Client: The target is a type II toxin-antitoxin system RelE/ParE family toxin from Cytophagales: MQKNLEYDVEFTFHAREDIREIVLWYRNEVEGLEDRFLISLKSSIDLIARNPTNYQVNFGVIRSILLNRFPYRVYYFIEEKVIKILAVIHLKRSPRYIRKRLK

The starting nanobody, numbered sequentially along the chain, is: EVQLVESGGGLVQPGGSLRLSCVGSGRNIARDSNGWYRQAPGQEPEFLARIFSNGRTYYADSVKGRFTISRDLAKSTVYLQMDYLKPEDTAVYYCNALDDNGSFLAWGQGTQVTVSS

Structure prediction before any mutation:
């Protein structure tokens, strides 16, 4: 059985808003830093797509992956052959905040 | 839905040139902020260049002087001109788009560039 199953990746509205806020924040800090973040995000999405069940379950069916070199986790779940990206949340956010975002 | 499609990749000899295109549908992505990236097999992805909605550009040091990002607003297209290509430039090349507020719009699927004699 092949390990490289093709999954469609979808971002929720809230996940896109998370990414927007992060991109603007890093752009304002250092020119070009937002693109380093976007690379890390794409790498994590690609890893999820290769092995979507490989990562830790956090809340019910919701899984997450830690971004390389940036203090964020990507939260997602799998519905058939679709990976739904729910949120991109800073590591310092409280568990209560995270749970509220993922309902 | 915004979709991006890269094209213009192929096989080229060292020292040669290629012009990649990133064409958007669903909105005129050439008015947005657009980036080019690449990934070689077994390697981390690498940022190359970005053109902002106001036309300003930014280049990674590794390609400054050899690669040029540009756009055609009428065609909803962003270009990456790659000159003096080296075997190390062999990779899949991707574009992305962000709107004026920094909202992520899309990644393209990628186009293969192979530099070999």

Consultant: Every structure and binding outcome here is a computer prediction, not a measurement.

Client: If you try G102→A in the binder's CDR3, what do you anticipate for binding?

Consultant: A predicted improvement, so it is carried forward. Glycine only grazes the target's R20, V23 and L24, while alanine rests against L24. The methyl probably adds a little hydrophobic contact and may steady the loop.

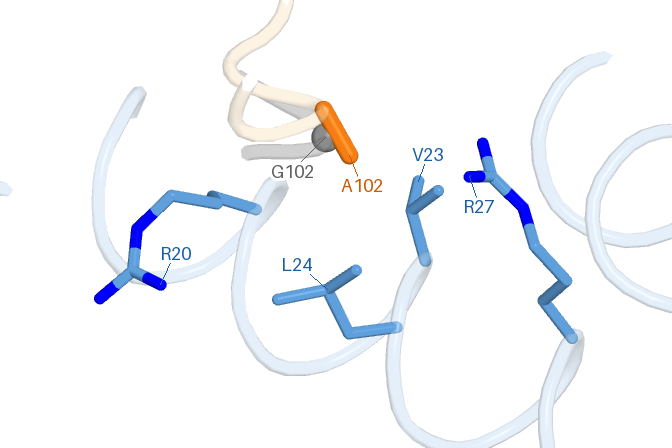
G102→A near target R20, V23, L24 and R27, with the old side chain gray, the new one orange and target residues blue. Throughout, dashed lines are the polar contacts of just the one model drawn; the text counts only contacts that most of the models share.

Client: Would F104→Y, also in CDR3, be expected to bind less well than the best design so far?

Consultant: Yes, weaker binding is expected, so F104 stays. Phenylalanine lies against the target's F11, but tyrosine finds no stable contact. Its hydroxyl may be unwelcome on that nonpolar surface.

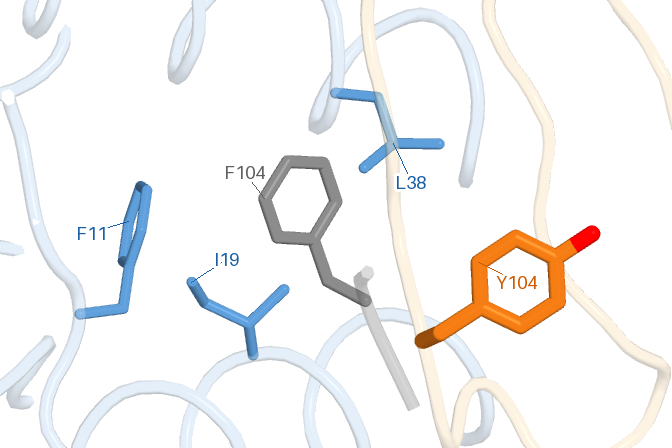
F104→Y with target F11, I19 and L38.

Client: Y58→R in CDR2: keep or toss?

Consultant: Keep; predicted binding improves. Tyrosine lies over the target's loop residues E31 and G32. Arginine still touches G32 and forms a salt bridge to target D35, so positive charge seems to suit this acidic patch. Elsewhere, binder D100 gains a backbone hydrogen bond with target R27, and binder A102 meets target V23.

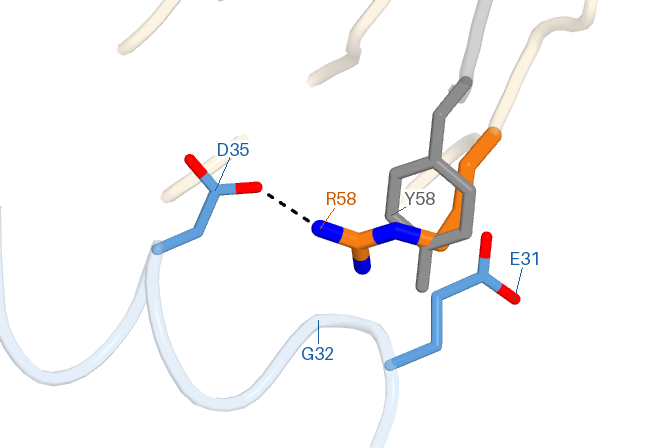
Y58→R with target E31, G32 and D35.

Client: What do you anticipate from R50→A in CDR2?

Consultant: A large predicted decline, so we drop it. R50 sits against the target's D35 and forms a salt bridge with it. With alanine, no reliable pose emerges, which suggests that this pairing anchors the binder.

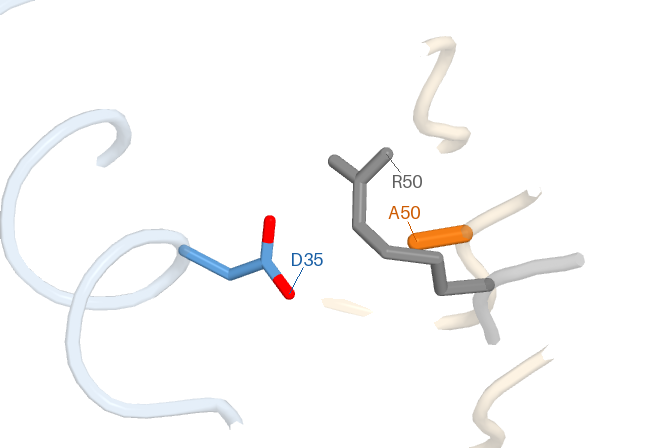
R50→A with target D35.

Client: Would R50→Y bind less well than the best design so far?

Consultant: Yes, far weaker binding is predicted, again without a trustworthy pose. Tyrosine offers bulk and a hydroxyl but cannot form a salt bridge to target D35. Since small and large neutral replacements both fare badly, charge or arginine's particular shape probably matters. R50 stays.

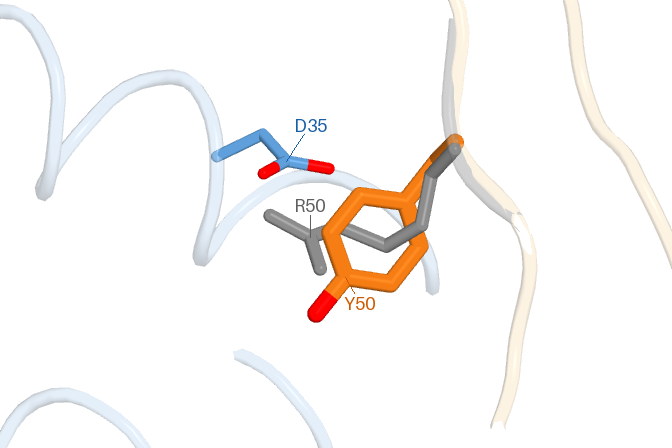
R50→Y, laid onto the earlier design's pose, with target D35.

Client: Keep or toss L105→R in CDR3?

Consultant: Toss; predicted binding falls sharply. Leucine nestles against the target's L38, whereas arginine only brushes target R16. Binder F104 gains contacts with target F11, R16 and I19, but binder D100 loses its bond with target R27. A charged group is probably a poor fit for a hydrophobic spot beside another arginine.

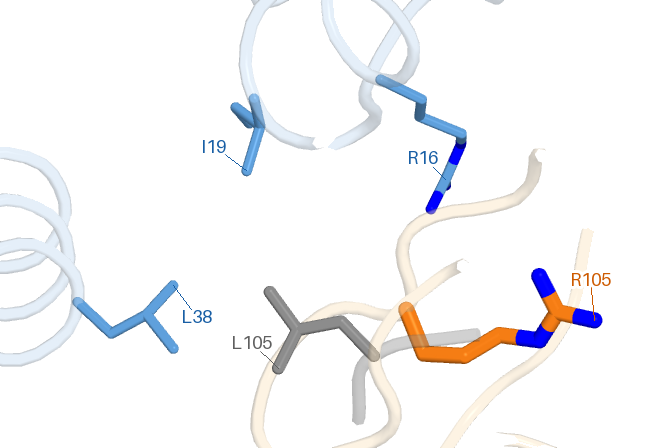
L105→R with target R16, I19 and L38.

Client: If you try N101→D in CDR3, what happens to binding?

Consultant: Essentially no predicted change, so N101 remains. Asparagine skims the target's R20 and L24. Aspartate makes a backbone hydrogen bond with R20 but no salt bridge, so its charge apparently goes unused.

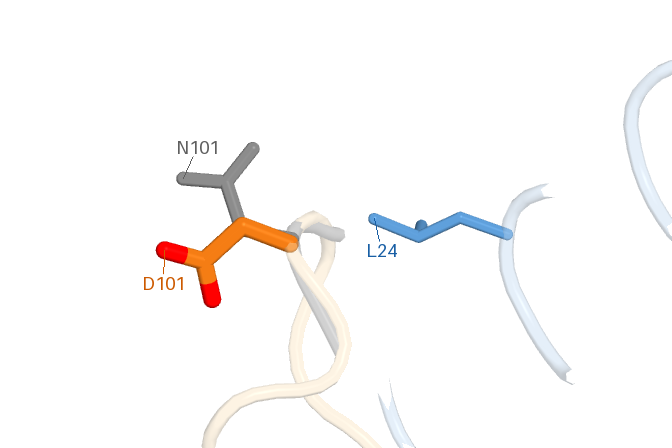
N101→D with target L24.

Client: Would you expect L105→F to weaken binding?

Consultant: No, I expect better binding, and this becomes the best design so far. Leucine leans on the target's L38, while phenylalanine reaches F11, I19, L38 and L41 and makes a backbone hydrogen bond with R16. The ring seems to fill a hydrophobic patch that leucine only partly covers. Nearby, binder F52 meets target R27, binder E1 pairs with target R16, and binder A102 loses contact with target R20 and V23.

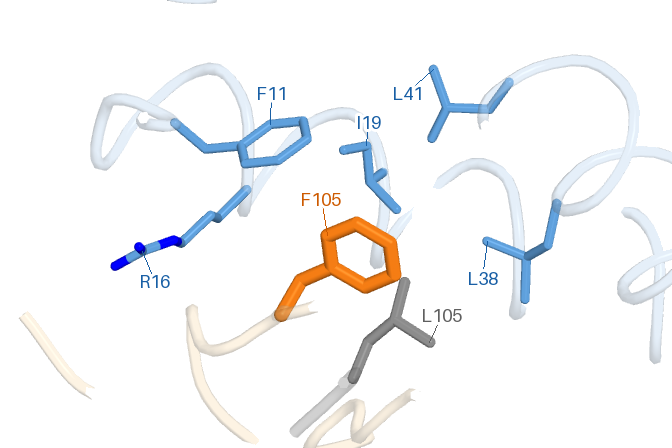
L105→F with target F11, R16, I19, L38 and L41.

Client: R58→Y, restoring the original residue: keep or toss?

Consultant: Either; predicted binding is about the same, and R58 stays. Tyrosine gives up the salt bridge to target D35, but still covers E31 and G32 and hydrogen bonds to E31's backbone. Binder A102 also gains contact with target R16, which may compensate. Arginine's earlier advantage seems to depend on the rest of the binder.

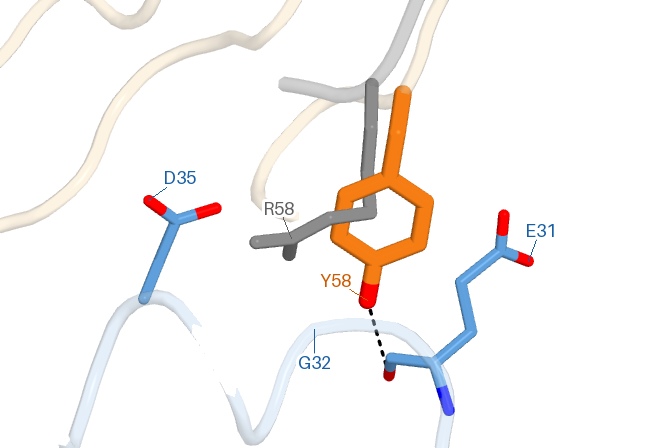
R58→Y with target E31, G32 and D35.

Client: What do you anticipate from S33→N in CDR1?

Consultant: A predicted improvement, which we keep. Both residues merely graze the target's R27, so local contacts don't explain it. The effect may be indirect: binder R58 gains a salt bridge to target E34, and binder A102 settles against target R16 with a backbone hydrogen bond, although a few other contacts go, including binder E1's with R16.

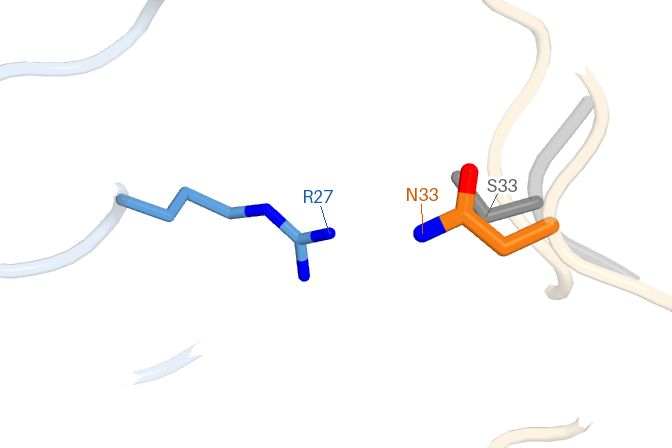
S33→N with target R27.

Client: Would D100→N in CDR3 bind less well than the best design so far?

Consultant: Yes, weaker binding is predicted, so D100 stays. Either residue only brushes the target's R20, and binder Y37 loses its packing against target D35. The contacts explain little, though the negative charge may help near the target's arginines.

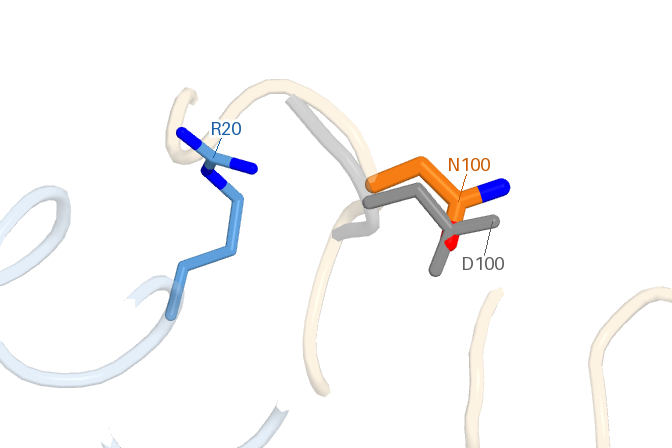
D100→N with target R20.

Client: And next door, D99→T: keep or toss?

Consultant: Toss; predicted binding is much worse. Aspartate has only slight contact with the target's R20, and threonine has none that persists. Yet binder A102 loses its backbone bond with target R16 and its contact with E17, and binder F105 slips off R16. D99 may help hold CDR3 in shape.

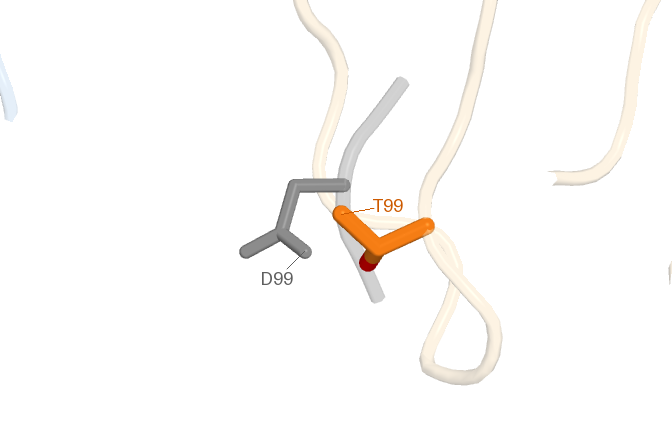
D99→T, with no target residue close enough to be drawn.

Client: If you try A102→P, what do you anticipate?

Consultant: A predicted decline, so alanine stays. By now A102 tucks against the target's R16, E17 and R20 and makes a backbone hydrogen bond with R16. Proline holds none of these, and binder R58 loses its salt bridge to target E34. Proline lacks a backbone NH and restricts the chain, either of which could spoil this fit.

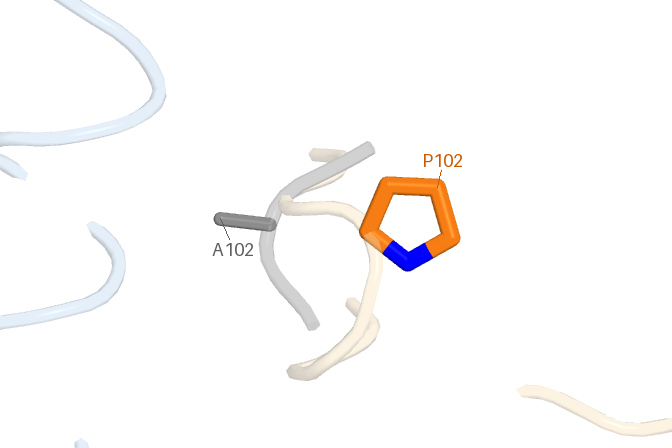
A102→P, with the old binder laid onto the new pose and no target residue close enough to be drawn.

Client: Would the R58→K variant be expected to bind less well?

Consultant: Yes, much less well in the prediction, so we drop it. Arginine lies against the target's E31 and forms salt bridges to E34 and D35, while lysine hardly reaches E31. The pose shifts, and binder Y37 loses its hydrogen bond to D35. Since tyrosine is tolerated earlier, a broad, flat group may matter more here than charge alone.

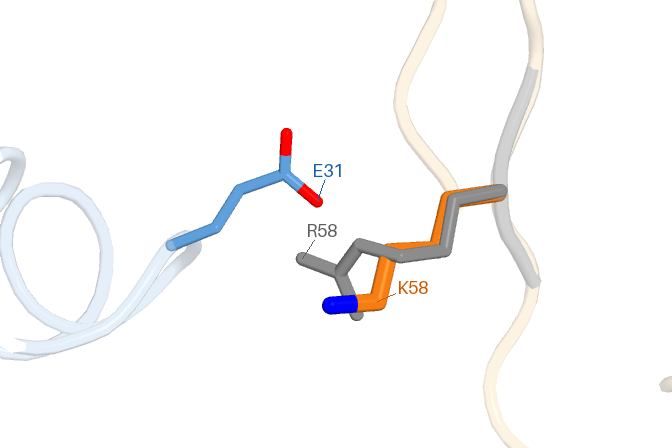
R58→K, with the old binder laid onto the new pose, beside target E31.

Client: S103→Y in CDR3: keep or toss?

Consultant: Toss; predicted binding worsens. Serine just skims the target's R16, while tyrosine lies against F13 and E17. However, binder A102 loses its hold on R16, and binder R58 its salt bridge to target E34. The ring's new contacts seem to displace more useful ones.

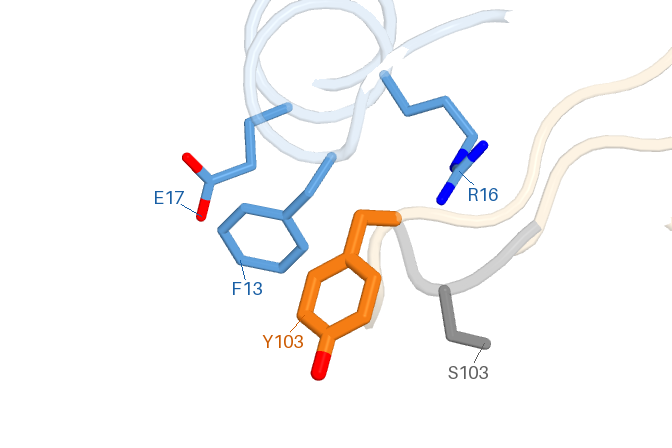
S103→Y with target F13, R16 and E17.

Client: What do you anticipate from L98→R in CDR3?

Consultant: A steep predicted decline, so L98 stays. Leucine rests on the target's V23, and with arginine there is no dependable pose. Although acidic target residues lie nearby, a long, charged side chain is probably hard to accommodate at this hydrophobic contact.

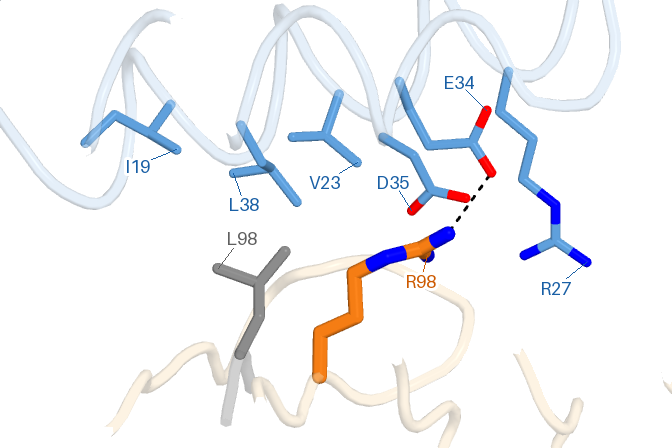
L98→R with target I19, V23, R27, E34, D35 and L38.

Client: Would N96→F, at the base of CDR3, weaken binding?

Consultant: No, comparable binding is predicted, and N96 remains. Asparagine lightly touches the target's L38, while phenylalanine presses against D35 and I39. The pose shifts, binder Y37 loses its hydrogen bond to D35, and binder R50 comes close to the like-charged target R27. Gains and losses appear to cancel.

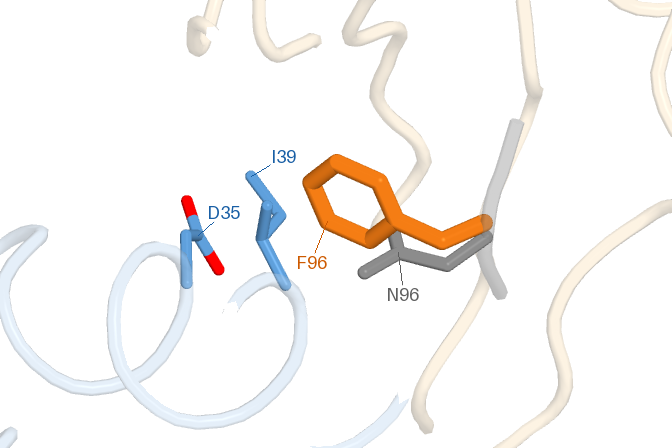
N96→F, with the old binder laid onto the new pose, beside target D35 and I39.

Client: N33→M: keep or toss?

Consultant: Toss; predicted binding worsens. Asparagine grazes the target's R27, and methionine grazes both V23 and R27. Binder W107 even gains contact with target L41, so the contacts don't account for the decline. Asparagine may support the loop's shape better than serine or methionine.

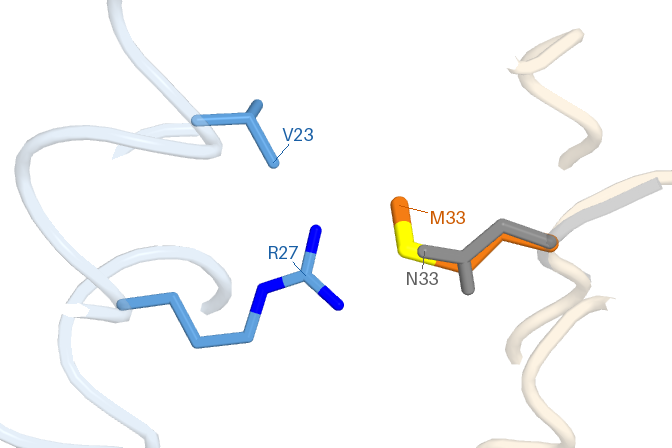
N33→M with target V23 and R27.

Client: If you try F105→W, what do you anticipate?

Consultant: A large predicted decline, so F105 stays. Tryptophan still touches the target's F11 and I19 but gives up phenylalanine's packing against R16, L38 and L41. Binder F52 and R58 also lose contact with target R27 and E31, respectively, while binder E44 reaches target N68 and R69. The bigger ring seems too large to seat in the same way.

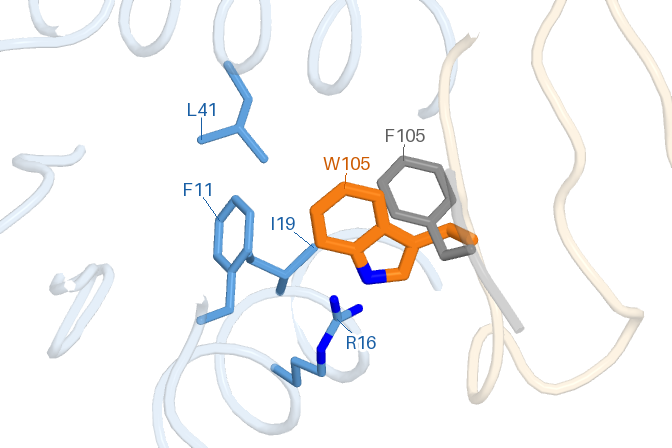
F105→W, with the old binder laid onto the new pose, beside target F11, R16, I19 and L41.

Client: Which design comes out best overall?

Consultant: The one carrying S33→N, Y58→R, G102→A and L105→F. It has a confidently modelled interface and is predicted to bind far better than the start. Its sequence is: EVQLVESGGGLVQPGGSLRLSCVGSGRNIARDNNGWYRQAPGQEPEFLARIFSNGRTRYADSVKGRFTISRDLAKSTVYLQMDYLKPEDTAVYYCNALDDNASFFAWGQGTQVTVSS

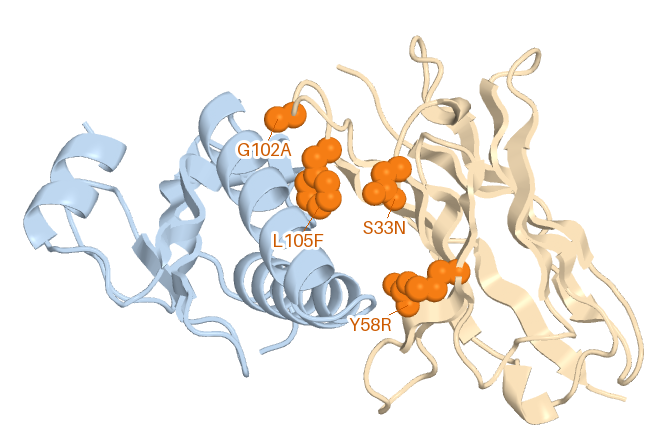
The whole final complex, target pale blue and binder pale orange, with side chains that differ from the start as orange spheres.

Client: So what does this target want from a binder?

Consultant: The predictions favor positive charge facing the target's acidic E31, E34 and D35. Binder R50 pairs with D35, R56 with E31, and R58 with E34 and D35, while Y37 hydrogen bonds to D35. Position 50 appears to need its arginine. Position 58 can take tyrosine in at least one setting, but lysine fares badly.

They also favor hydrophobic side chains of the right size: phenylalanine at binder 105 for the target's F11, I19, L38 and L41, and leucine at 98 for target V23. Binder framework residues Y37, P45, F47, Y94 and W107 cover the target's helical stretch from D35 to K42, though none of them is varied here.

In the binder's loops, the predictions prefer a small alanine at 102 against target R16, E17 and R20, plus N33, D99 and D100, which seem to matter despite little direct contact. They disfavor arginine at 98 or 105, tryptophan at 105, methionine at 33, proline at 102 and tyrosine at 103 or 104. An added contact is not expected to help if it costs the ones already holding the interface.